Designing a minibinder against a bacterial acetyltransferase

The target is the [ribosomal protein bS18]-alanine N-acetyltransferase of a Clostridiaceae bacterium. The site spans several strands and the neighbouring loops and helix, where exposed leucines and aromatic rings lie among acidic and basic side chains.

Target sequence: MQIVPMQKKHLKNVMAIEKESFGIDSWSLQFFQSELKSKLSHYICVIDKDNKIAGYAGCRMLFEDAEIVNICVAPPYRKLGIGKMMMRYFIDMWIDRKIQRAYLEVRVGNNVAINLYKKFGFETISTRKGYYKDGEDAYVMLLDINKL

Starting binder, 93 residues: GVEKVPMPKEVAEQQLERLDKIAENASQKAQKMINFLQRVFEIIKNSPEDYVPKEMSDQIIAFLKELRGNLSGEKRELAQAAIDQVEAQQALR

Here is the predicted structure of the unmutated complex.
């Protein structure tokens, strides 16, 4: 497994995984195209030895603050530590770039993701009511880089 | 050493008000940008310092310009007003 920068050539396969994983909640091709042009975003793919995409993720950084924009593990590659691998990559990058705080939003019912984030030191700091299209709330979670 | 830009809490509060208006019925992409900018301006508002590093101010302007590119009509004008005000703070030397 190898982490590489997400590029235009990956987007066909990223979109296939996105639609399979999120259905009607999937982000559009135009969203990913815009994110790849942004100088304020950092997107990665995890590829296997056959160049198949096992997962992808993106973050945004502003001065000392970061946020996870999205993180997705392709269904055939679940429970192989791919999500952990991507999160470790971002934390190492944030430390290198002197980021002090990282944030994310997560569905309150997504216990698998919440437990993963807690293992990296994220803590719930607030709730955004009705944040998702179906009316589900989001937890806002914070990682204080200085407490690692 | 670090170049500083005056950024009183009142200026941050004005951007938070603009962002609240822009957030009404915002697209998925715009909403994530708005959330992140709101956190940044909340940090500035609650800081004992009346200054921010110029690098931070430059990056705020860059984020606001990306947000503006995802807006139209009155919301785009609100984003432009936010850009103009932060640029005006940079020019106060």
């Amino acid at each position: 497994m190898q982490i590489v920068p997400m590029q235009k050539k990956h987007l066909k396969n990223v979109m296939a995984i996105e639609k399979e994983s999120f259905g009607i909640d999937s982000w559009s091709l135009q969203f990913f195209q815009s994110e790849l042009k942004s100088k304020l975003s950092h997107y990665i793919c995890v590829i296997d030895k056959d160049n198949k995409i096992a997962g992808y993720a993106g973050c945004r950084m502003l001065f000392e603050d970061a946020e996870i924009v999205n993180i997705c593990v392709a269904p055939p590659y679940r429970k192989l530590g791919i999500g952990k691998m991507m999160m470790r990559y971002f934390i190492d990058m944030w430390i290198d770039r002197k980021i002090q705080r990282a944030y994310l939003e997560v569905r309150v019912g997504n216990n698998v993701a919440i437990n993963l984030y807690k293992k990296f030191g994220f803590e719930t700091i607030s709730t955004r009511k009705g944040y998702y299209k179906d009316g589900e709330d989001a937890y806002v979670m914070l990682l204080d880089i200085n407490k690692l | 050493g670090v170049e500083k830009v005056p950024m009183p809490k009142e200026v941050a509060e004005q951007q938070l008000e603009r962002l609240d208006k822009i957030a009404e019925n915002a697209s998925q992409k715009a909403q994530k940008m708005i959330n992140f900018l709101q956190r940044v301006f909340e940090i500035i508002k609650n800081s004992p310092e009346d200054y921010v590093p110029k690098e931070m101010s430059d990056q705020i302007i860059a984020f606001l310009k990306e947000l503006r590119g995802n807006l139209s009509g009155e919301k785009r004008e609100l984003a432009q007003a936010a850009i103009d005000q932060v640029e005006a703070q940079q020019a106060l030397r």

The binder faces this site mainly with its second and third helices. Every structure here, and every gain, loss or lack of change in binding, is a computed estimate rather than a measurement. Each variant is made from the running best, which at first is the starting binder.

In the binder's second helix, Asn35 rests against target Arg128 and hydrogen bonds to Tyr131. Binder Arg39 forms salt bridges with target Glu67 and Glu105, touches Tyr103 and lies near the like charge of Arg128. Claim: the N35Q and R39M variant is a better binder than the running best. Agree or disagree?

Result: Disagree; it is predicted to bind worse. Gln35 hydrogen bonds to target Arg128 and Tyr131, while Met39 keeps only the contact with Tyr103. The lost salt bridges are the likely cost, although the two mutations are not tested separately.

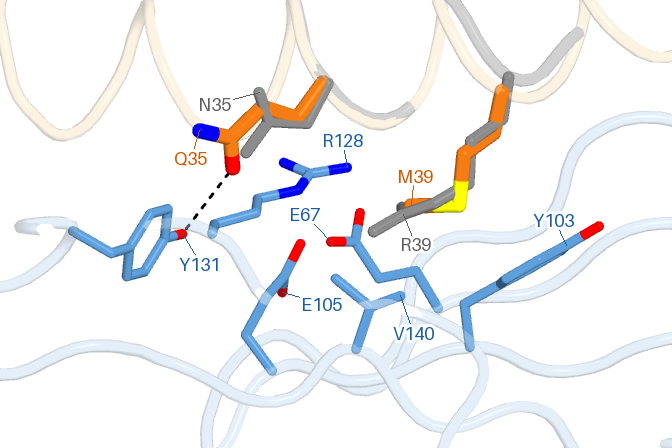
R39M and N35Q near target Glu67, Glu105, Arg128 and Tyr131, with old side chains gray, new ones orange and target residues blue. Each close-up shows one of several predicted models, with close polar atoms joined by dashes; a bond that most other predictions lack is treated as absent in the text.

Binder Lys29, in the second helix, lies against target Phe31 and hydrogen bonds to Ser34. Binder Glu55, in the third, touches target Phe63. Do K29S and E55Y compromise recognition of the target?

Result: Yes, predicted recognition is severely compromised. The binder cannot be placed reliably, so its new contacts are unknown. Serine may be too short to cover target Phe31, or tyrosine may fit poorly beside the target loop.

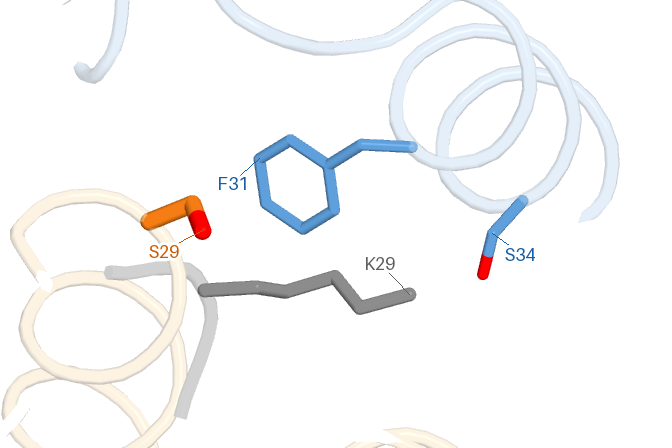
K29S beside target Phe31 and Ser34.

Binder Arg39 pairs with target Glu67 and Glu105, and binder Glu66, in the third helix, hydrogen bonds to target Ser38. Explain what R39F and E66L do to binding.

Result: They greatly impair predicted binding, and no dependable complex emerges. Both put hydrophobic groups against polar partners, which probably leaves those partners unsatisfied.

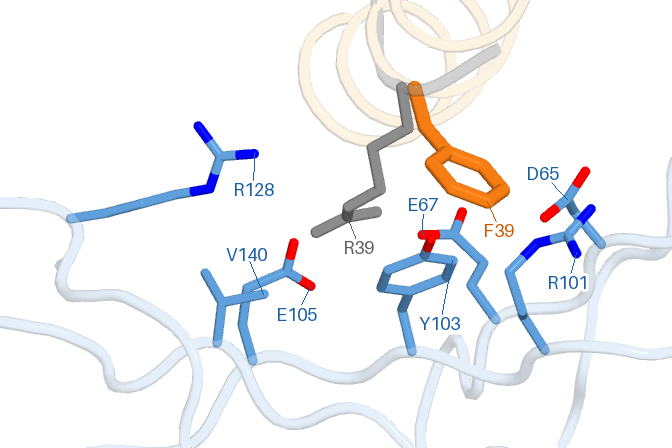
R39F, laid onto the earlier design's pose, among target Glu67, Tyr103, Glu105 and Arg128.

Binder Phe36, in the second helix, spreads over target strand residues Arg60, Met61, Leu62, Asp65, Ala66 and Glu67. From the third helix, the binder's own Phe63 meets target Leu40, Arg60 and Leu62. Were the binder to carry F36H and F63I, how would it fare?

Result: Likely far worse than the running best, with no trustworthy bound arrangement in the prediction. Histidine is smaller and more polar than phenylalanine, and isoleucine branches close to the backbone, so the pair may loosen the packing around target Leu62.

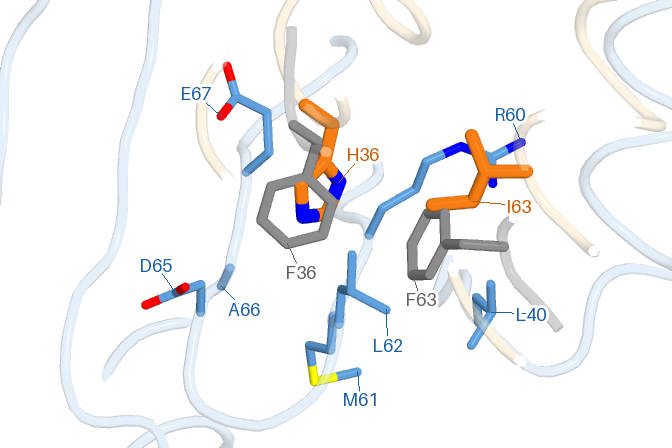
F36H and F63I with target Leu40, Arg60, Leu62 and Glu67.

Binder Glu55 touches target Phe63, and binder Glu66 bonds to target Ser38. If you tried E55R and E66P, what outcome would you anticipate?

Result: A steep predicted decline, with the binder's position left uncertain. Proline lacks the backbone hydrogen that a helix uses for bonding and may distort the third helix, though the charge reversal at position 55 could also contribute.

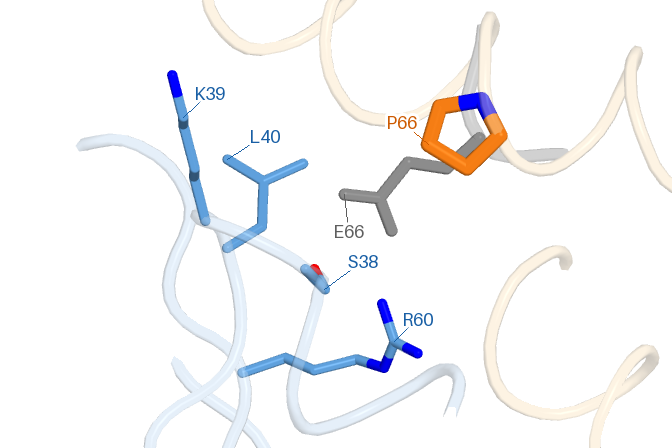
E66P, laid onto the earlier design's pose, near target Ser38, Lys39, Leu40 and Arg60.

Binder Asn35 contacts target Arg128 and Tyr131, while its neighbour Phe36 covers the strands around target Leu62. Claim: the N35E and F36I variant binds better than the running best. Agree or disagree?

Result: Disagree; it is computed to bind far worse and finds no convincing placement. Isoleucine may be the wrong shape to reach across the strands, and the added negative charge may be unwelcome near target Glu105.

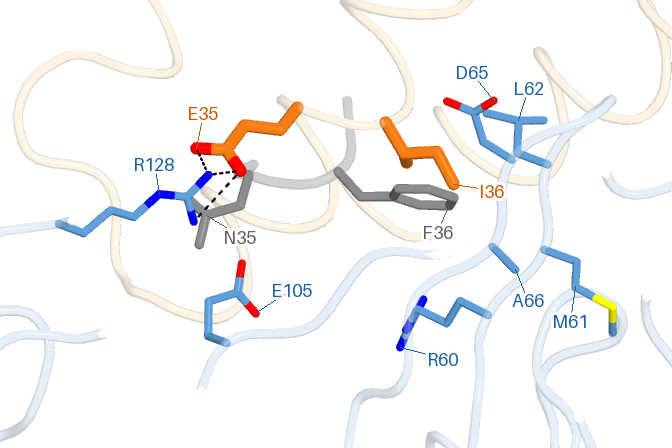
F36I and N35E with target Arg60, Leu62, Glu105 and Arg128.

In the third helix, binder Gln59 leans on target Leu62 and hydrogen bonds to the backbone of target Phe63, while binder Glu66 bonds to target Ser38. Do Q59M and E66Q compromise recognition?

Result: Yes, modelled recognition suffers badly, and the interface is too uncertain to describe. Glutamine at 66 could in principle still hydrogen bond, whereas methionine at 59 cannot replace the amide's bond to the backbone. That makes Q59M a plausible cause, but the lost charge at 66 may matter too.

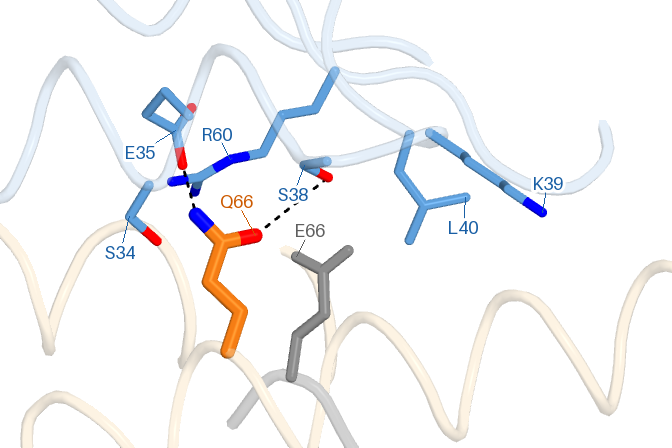
E66Q near target Glu35, Ser38, Lys39 and Arg60.

Binder Gln28, in the second helix, sits against target Trp27, and binder Met56, in the third, against target Phe63. Explain what Q28L and M56E do to binding.

Result: They sharply impair predicted binding. Leu28 lies against target Tyr131 and Tyr132 instead of Trp27, and Glu56 touches target Leu62 and Phe63. Binder Met33, Ile44 and Gln59 gain contacts, but binder Lys29, Asn35 and Pro53 let go of target Ser34, Arg128 and Phe63, respectively. Such scattered changes suggest that the binder shifts into a less favorable seat.

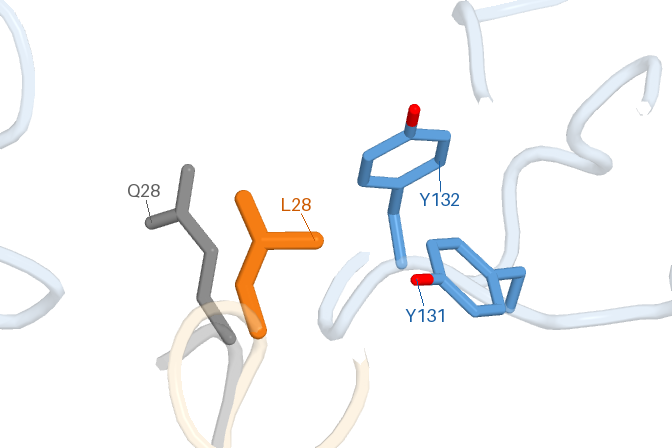
Q28L beside target Tyr131 and Tyr132, with the old binder laid onto the new pose.

Binder Arg39 bridges target Glu67 and Glu105, and binder Phe63 nestles among target Leu40, Arg60 and Leu62. Were the binder to carry R39Q and F63W, how would it fare?

Result: Likely far worse than the running best; the prediction settles on no clear complex. Glutamine has no charge to offer the glutamates, and tryptophan may be too bulky for its space.

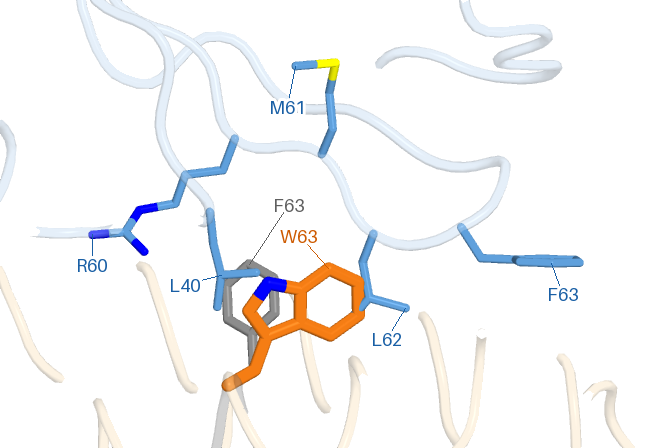
F63W, laid onto the earlier design's pose, among target Leu40, Arg60 and Leu62.

Binder Phe36 and Arg39, a helical turn apart, both reach target Glu67, one by packing and the other by charge. If you tried F36Y and R39N, what would you anticipate?

Result: A large drop in predicted binding, without a reliable structure to inspect. Tyrosine may push a hydroxyl into a closely packed surface, while short, neutral asparagine cannot replace the salt bridges.

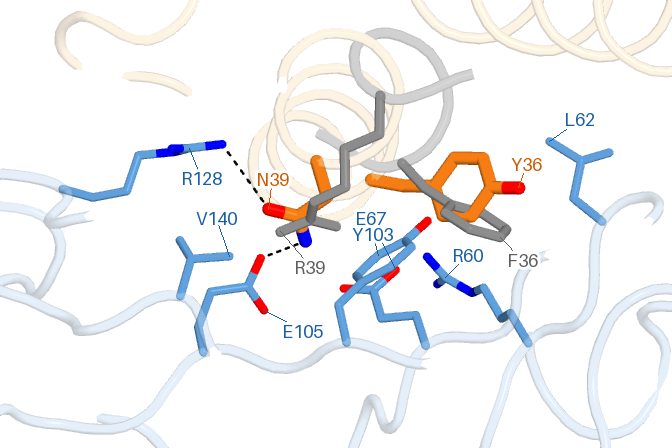
F36Y and R39N with target Leu62, Glu67, Tyr103 and Glu105.

Binder Arg39 holds the target's Glu67 and Glu105, and binder Gln59 reaches target Leu62 and the backbone of Phe63. Claim: the R39Q and Q59T variant is a better binder than the running best. Agree or disagree?

Result: Disagree; it is expected to bind far worse, and its placement is unresolved. Threonine is probably too short to reach the target backbone. Every variant lacking Arg39 has fared worse, which suggests that its charge matters, although each carries a second mutation.

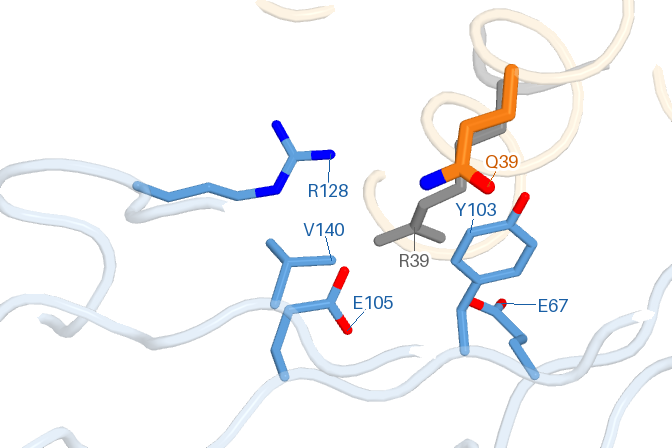
R39Q, laid onto the earlier design's pose, near target Glu67, Tyr103 and Glu105.

Binder Lys29 contacts target Phe31 and Ser34, and binder Ala62, in the third helix, touches target Leu40. Do K29E and A62E compromise recognition?

Result: No, predicted recognition improves, and both mutations are carried forward in a new running best. Glu29 gives up the Ser34 hydrogen bond but lies against target Trp27 as well as Phe31, and Glu62 stays on target Leu40. Binder Met33 now reaches target Phe31, binder Gln59 reaches target Leu40, and binder Glu66 bonds to the backbone of target Lys39. A closer fit of both helices may explain the gain, which cannot be assigned to either mutation alone.

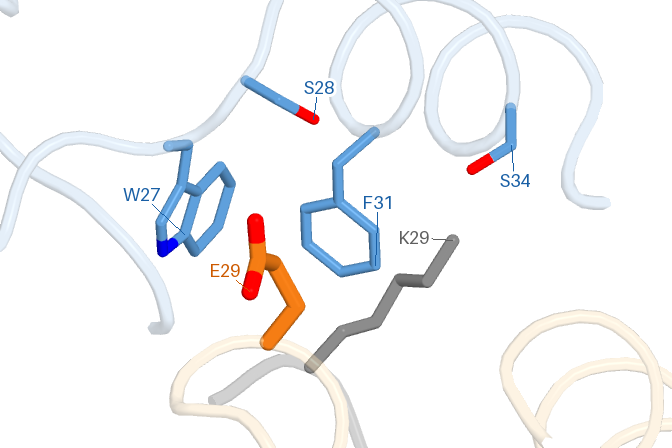
K29E with target Trp27, Ser28, Phe31 and Ser34.

In the second helix, binder Gln31 has no lasting contact with the target, while binder Val40 touches target Leu62. Explain what Q31M and V40R do to binding.

Result: They leave predicted binding about the same, and the running best stands. Met31 also finds no regular partner. Arg40 forms a salt bridge with target Asp65 but sits near the positive Arg101, and both it and binder Gln59 lose touch with target Leu62. These gains and losses may cancel.

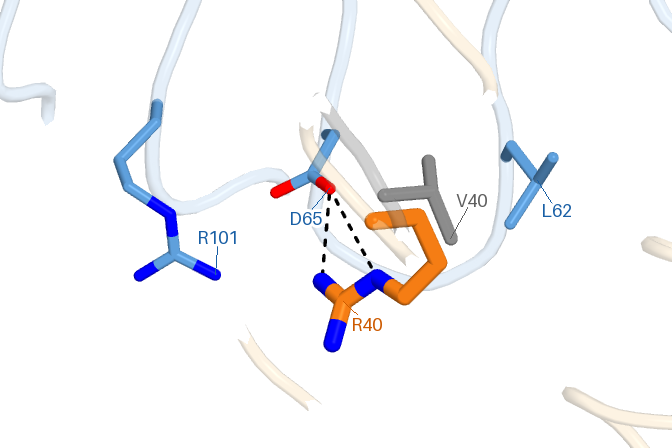
V40R beside target Leu62, Asp65 and Arg101.

Binder Val40 rests on target Leu62, and binder Met56 on target Phe63. Were the binder to carry V40R and M56E, how would it fare?

Result: Likely on par with the running best, according to the prediction, so the pair is not kept. Arg40 pairs with target Asp65, near Arg101, while retaining Leu62, and Glu56 still touches target Phe63. Binder Met33, Glu55 and Ile60 lose contacts, perhaps offsetting the salt bridge. Since M56E is tolerated here, Q28L becomes the likelier cause of their earlier joint decline.

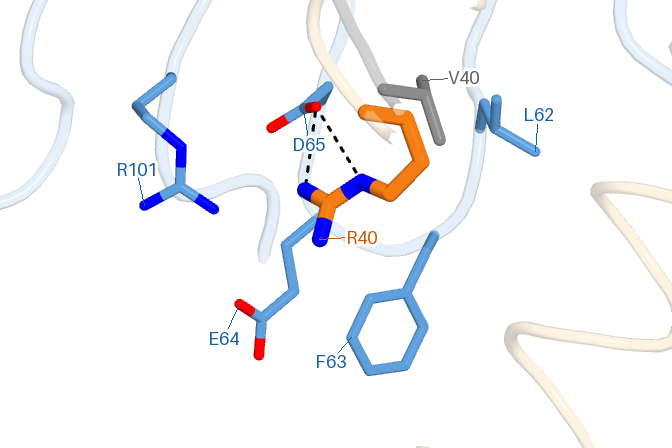
V40R with target Leu62, Phe63, Glu64, Asp65 and Arg101.

Binder Val40 and Phe63 both touch target Leu62, and the ring also meets target Leu40 and Arg60. If you tried V40R and F63L, what outcome would you anticipate?

Result: A predicted improvement, and this variant becomes the running best. Leu63 keeps the ring's partners, while Arg40 forms salt bridges with target Glu64 and Asp65, still close to Arg101. Binder Asn35 gains a hydrogen bond to target Glu105, and binder Glu66 loses its bond to the backbone of target Lys39. V40R brings no net gain with its other partners, so the smaller leucine may fit better or help the arginine settle; neither is tested alone.

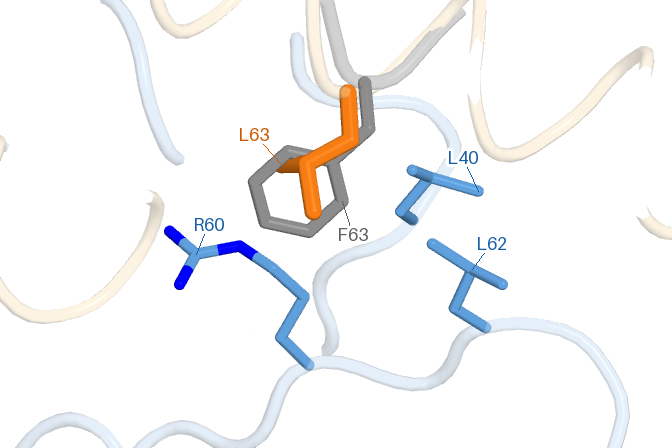
F63L among target Leu40, Arg60 and Leu62.

Binder Phe36 still covers the target strands around Arg60 and Leu62. Binder Glu66 touches and hydrogen bonds to target Ser38, near the like charge of target Glu35. Claim: the F36R and E66N variant binds better than the running best. Agree or disagree?

Result: Disagree; predicted binding is far worse, with no credible docking of the binder. Burying a positive charge beside target Arg60 is probably costly, and asparagine may fall short of Ser38.

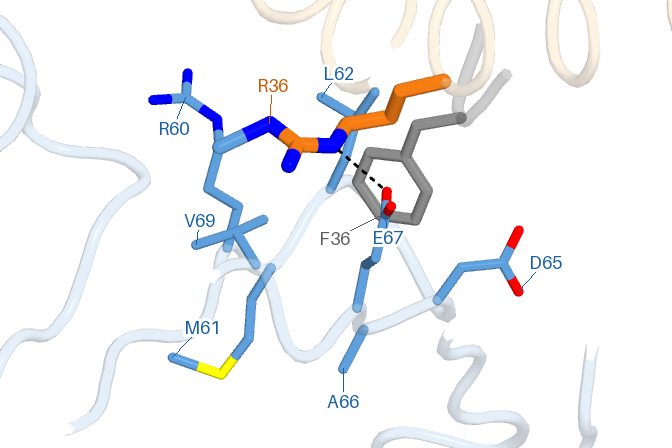
F36R over target Arg60, Leu62, Asp65 and Glu67.

Binder Phe36 lies across the target strands, and binder Met56 against the loop residue Phe63 of the target. Do F36M and M56E compromise recognition?

Result: No, modelled recognition is essentially unaffected, and the running best is retained. Met36 keeps the ring's partners except target Asp65, and Glu56 stays on target Phe63. Binder Met33 and Asn35 gain interactions, binder Glu55 and Gln59 lose some packing, and binder Arg40 trades target Glu64 for Leu62. Flexible, nonpolar methionine seems able to cover much the same surface as phenylalanine.

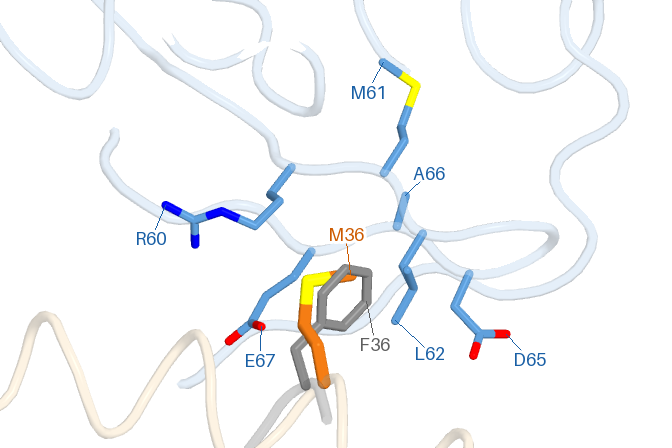
F36M over target Arg60, Met61, Leu62 and Glu67.

Binder Val52, in a strand, makes no persistent contact with the target, whereas binder Phe36 sits on the patch around target Leu62. Explain what F36M and V52I do to binding.

Result: They leave computed binding roughly unchanged and are not adopted. Met36 reaches all of the ring's partners, and Ile52 remains without one. Binder Asn35 bonds to target Arg128 and binder Glu66 pairs with target Arg60, but binder Gln59 and Ile60 leave target Leu62, and binder Arg40 again trades Glu64 for Leu62. This supports methionine as a workable substitute at position 36.

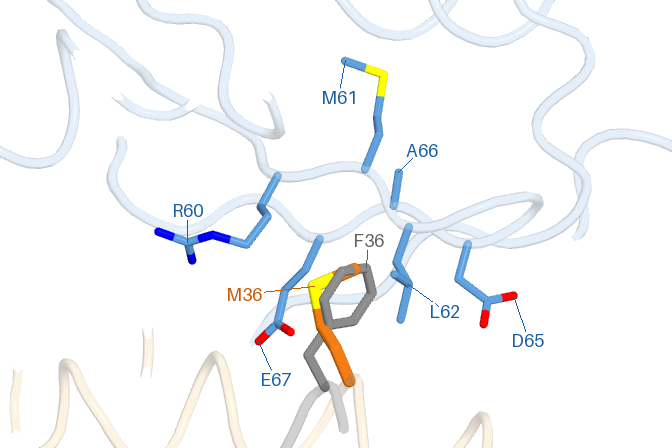
F36M with target Arg60, Leu62, Asp65 and Ala66.

The best design overall carries K29E, V40R, A62E and F63L. It is predicted to bind far better than the starting binder, and its interface is modelled with confidence.

Final binder: GVEKVPMPKEVAEQQLERLDKIAENASQEAQKMINFLQRRFEIIKNSPEDYVPKEMSDQIIELLKELRGNLSGEKRELAQAAIDQVEAQQALR

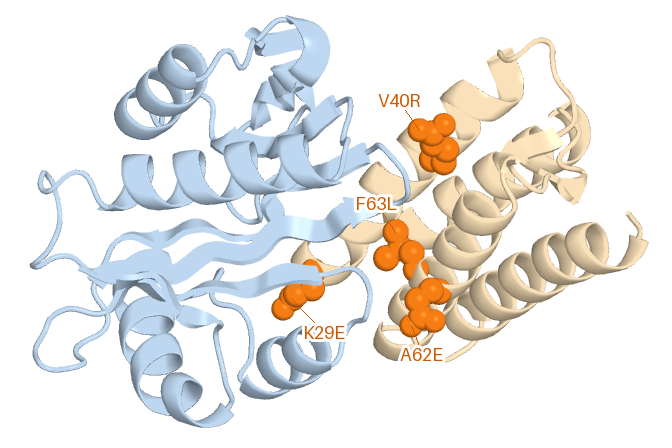
The whole final complex, with the target pale blue, the binder pale orange and side chains that differ from the start as orange spheres.

The predictions favor a nonpolar centre over target Leu62, bordered by matched charges. At binder position 36 they favor phenylalanine or methionine, and at 63 leucine, in combination with arginine at 40. Long positive side chains suit the target's acidic residues, with binder Arg39 reaching Glu67 and Glu105, and binder Arg40 reaching Glu64 and Asp65. At the edges, they favor binder Glu29 against target Trp27 and Phe31 together with binder Glu62 beside target Lys39 and Leu40, and keeping the hydrogen bonds of binder Gln59 and Glu66. Binder positions 31, 52 and 56 appear more forgiving.

The predictions disfavor variants that remove the charge at binder position 39, put a polar, charged or beta-branched side chain at 36, or place isoleucine or tryptophan at 63. They also disfavor those with leucine at 28, serine at 29, or replacements for Glu55, Gln59 or Glu66. Because the mutations all come in pairs, these preferences are inferences, firmest where several variants agree.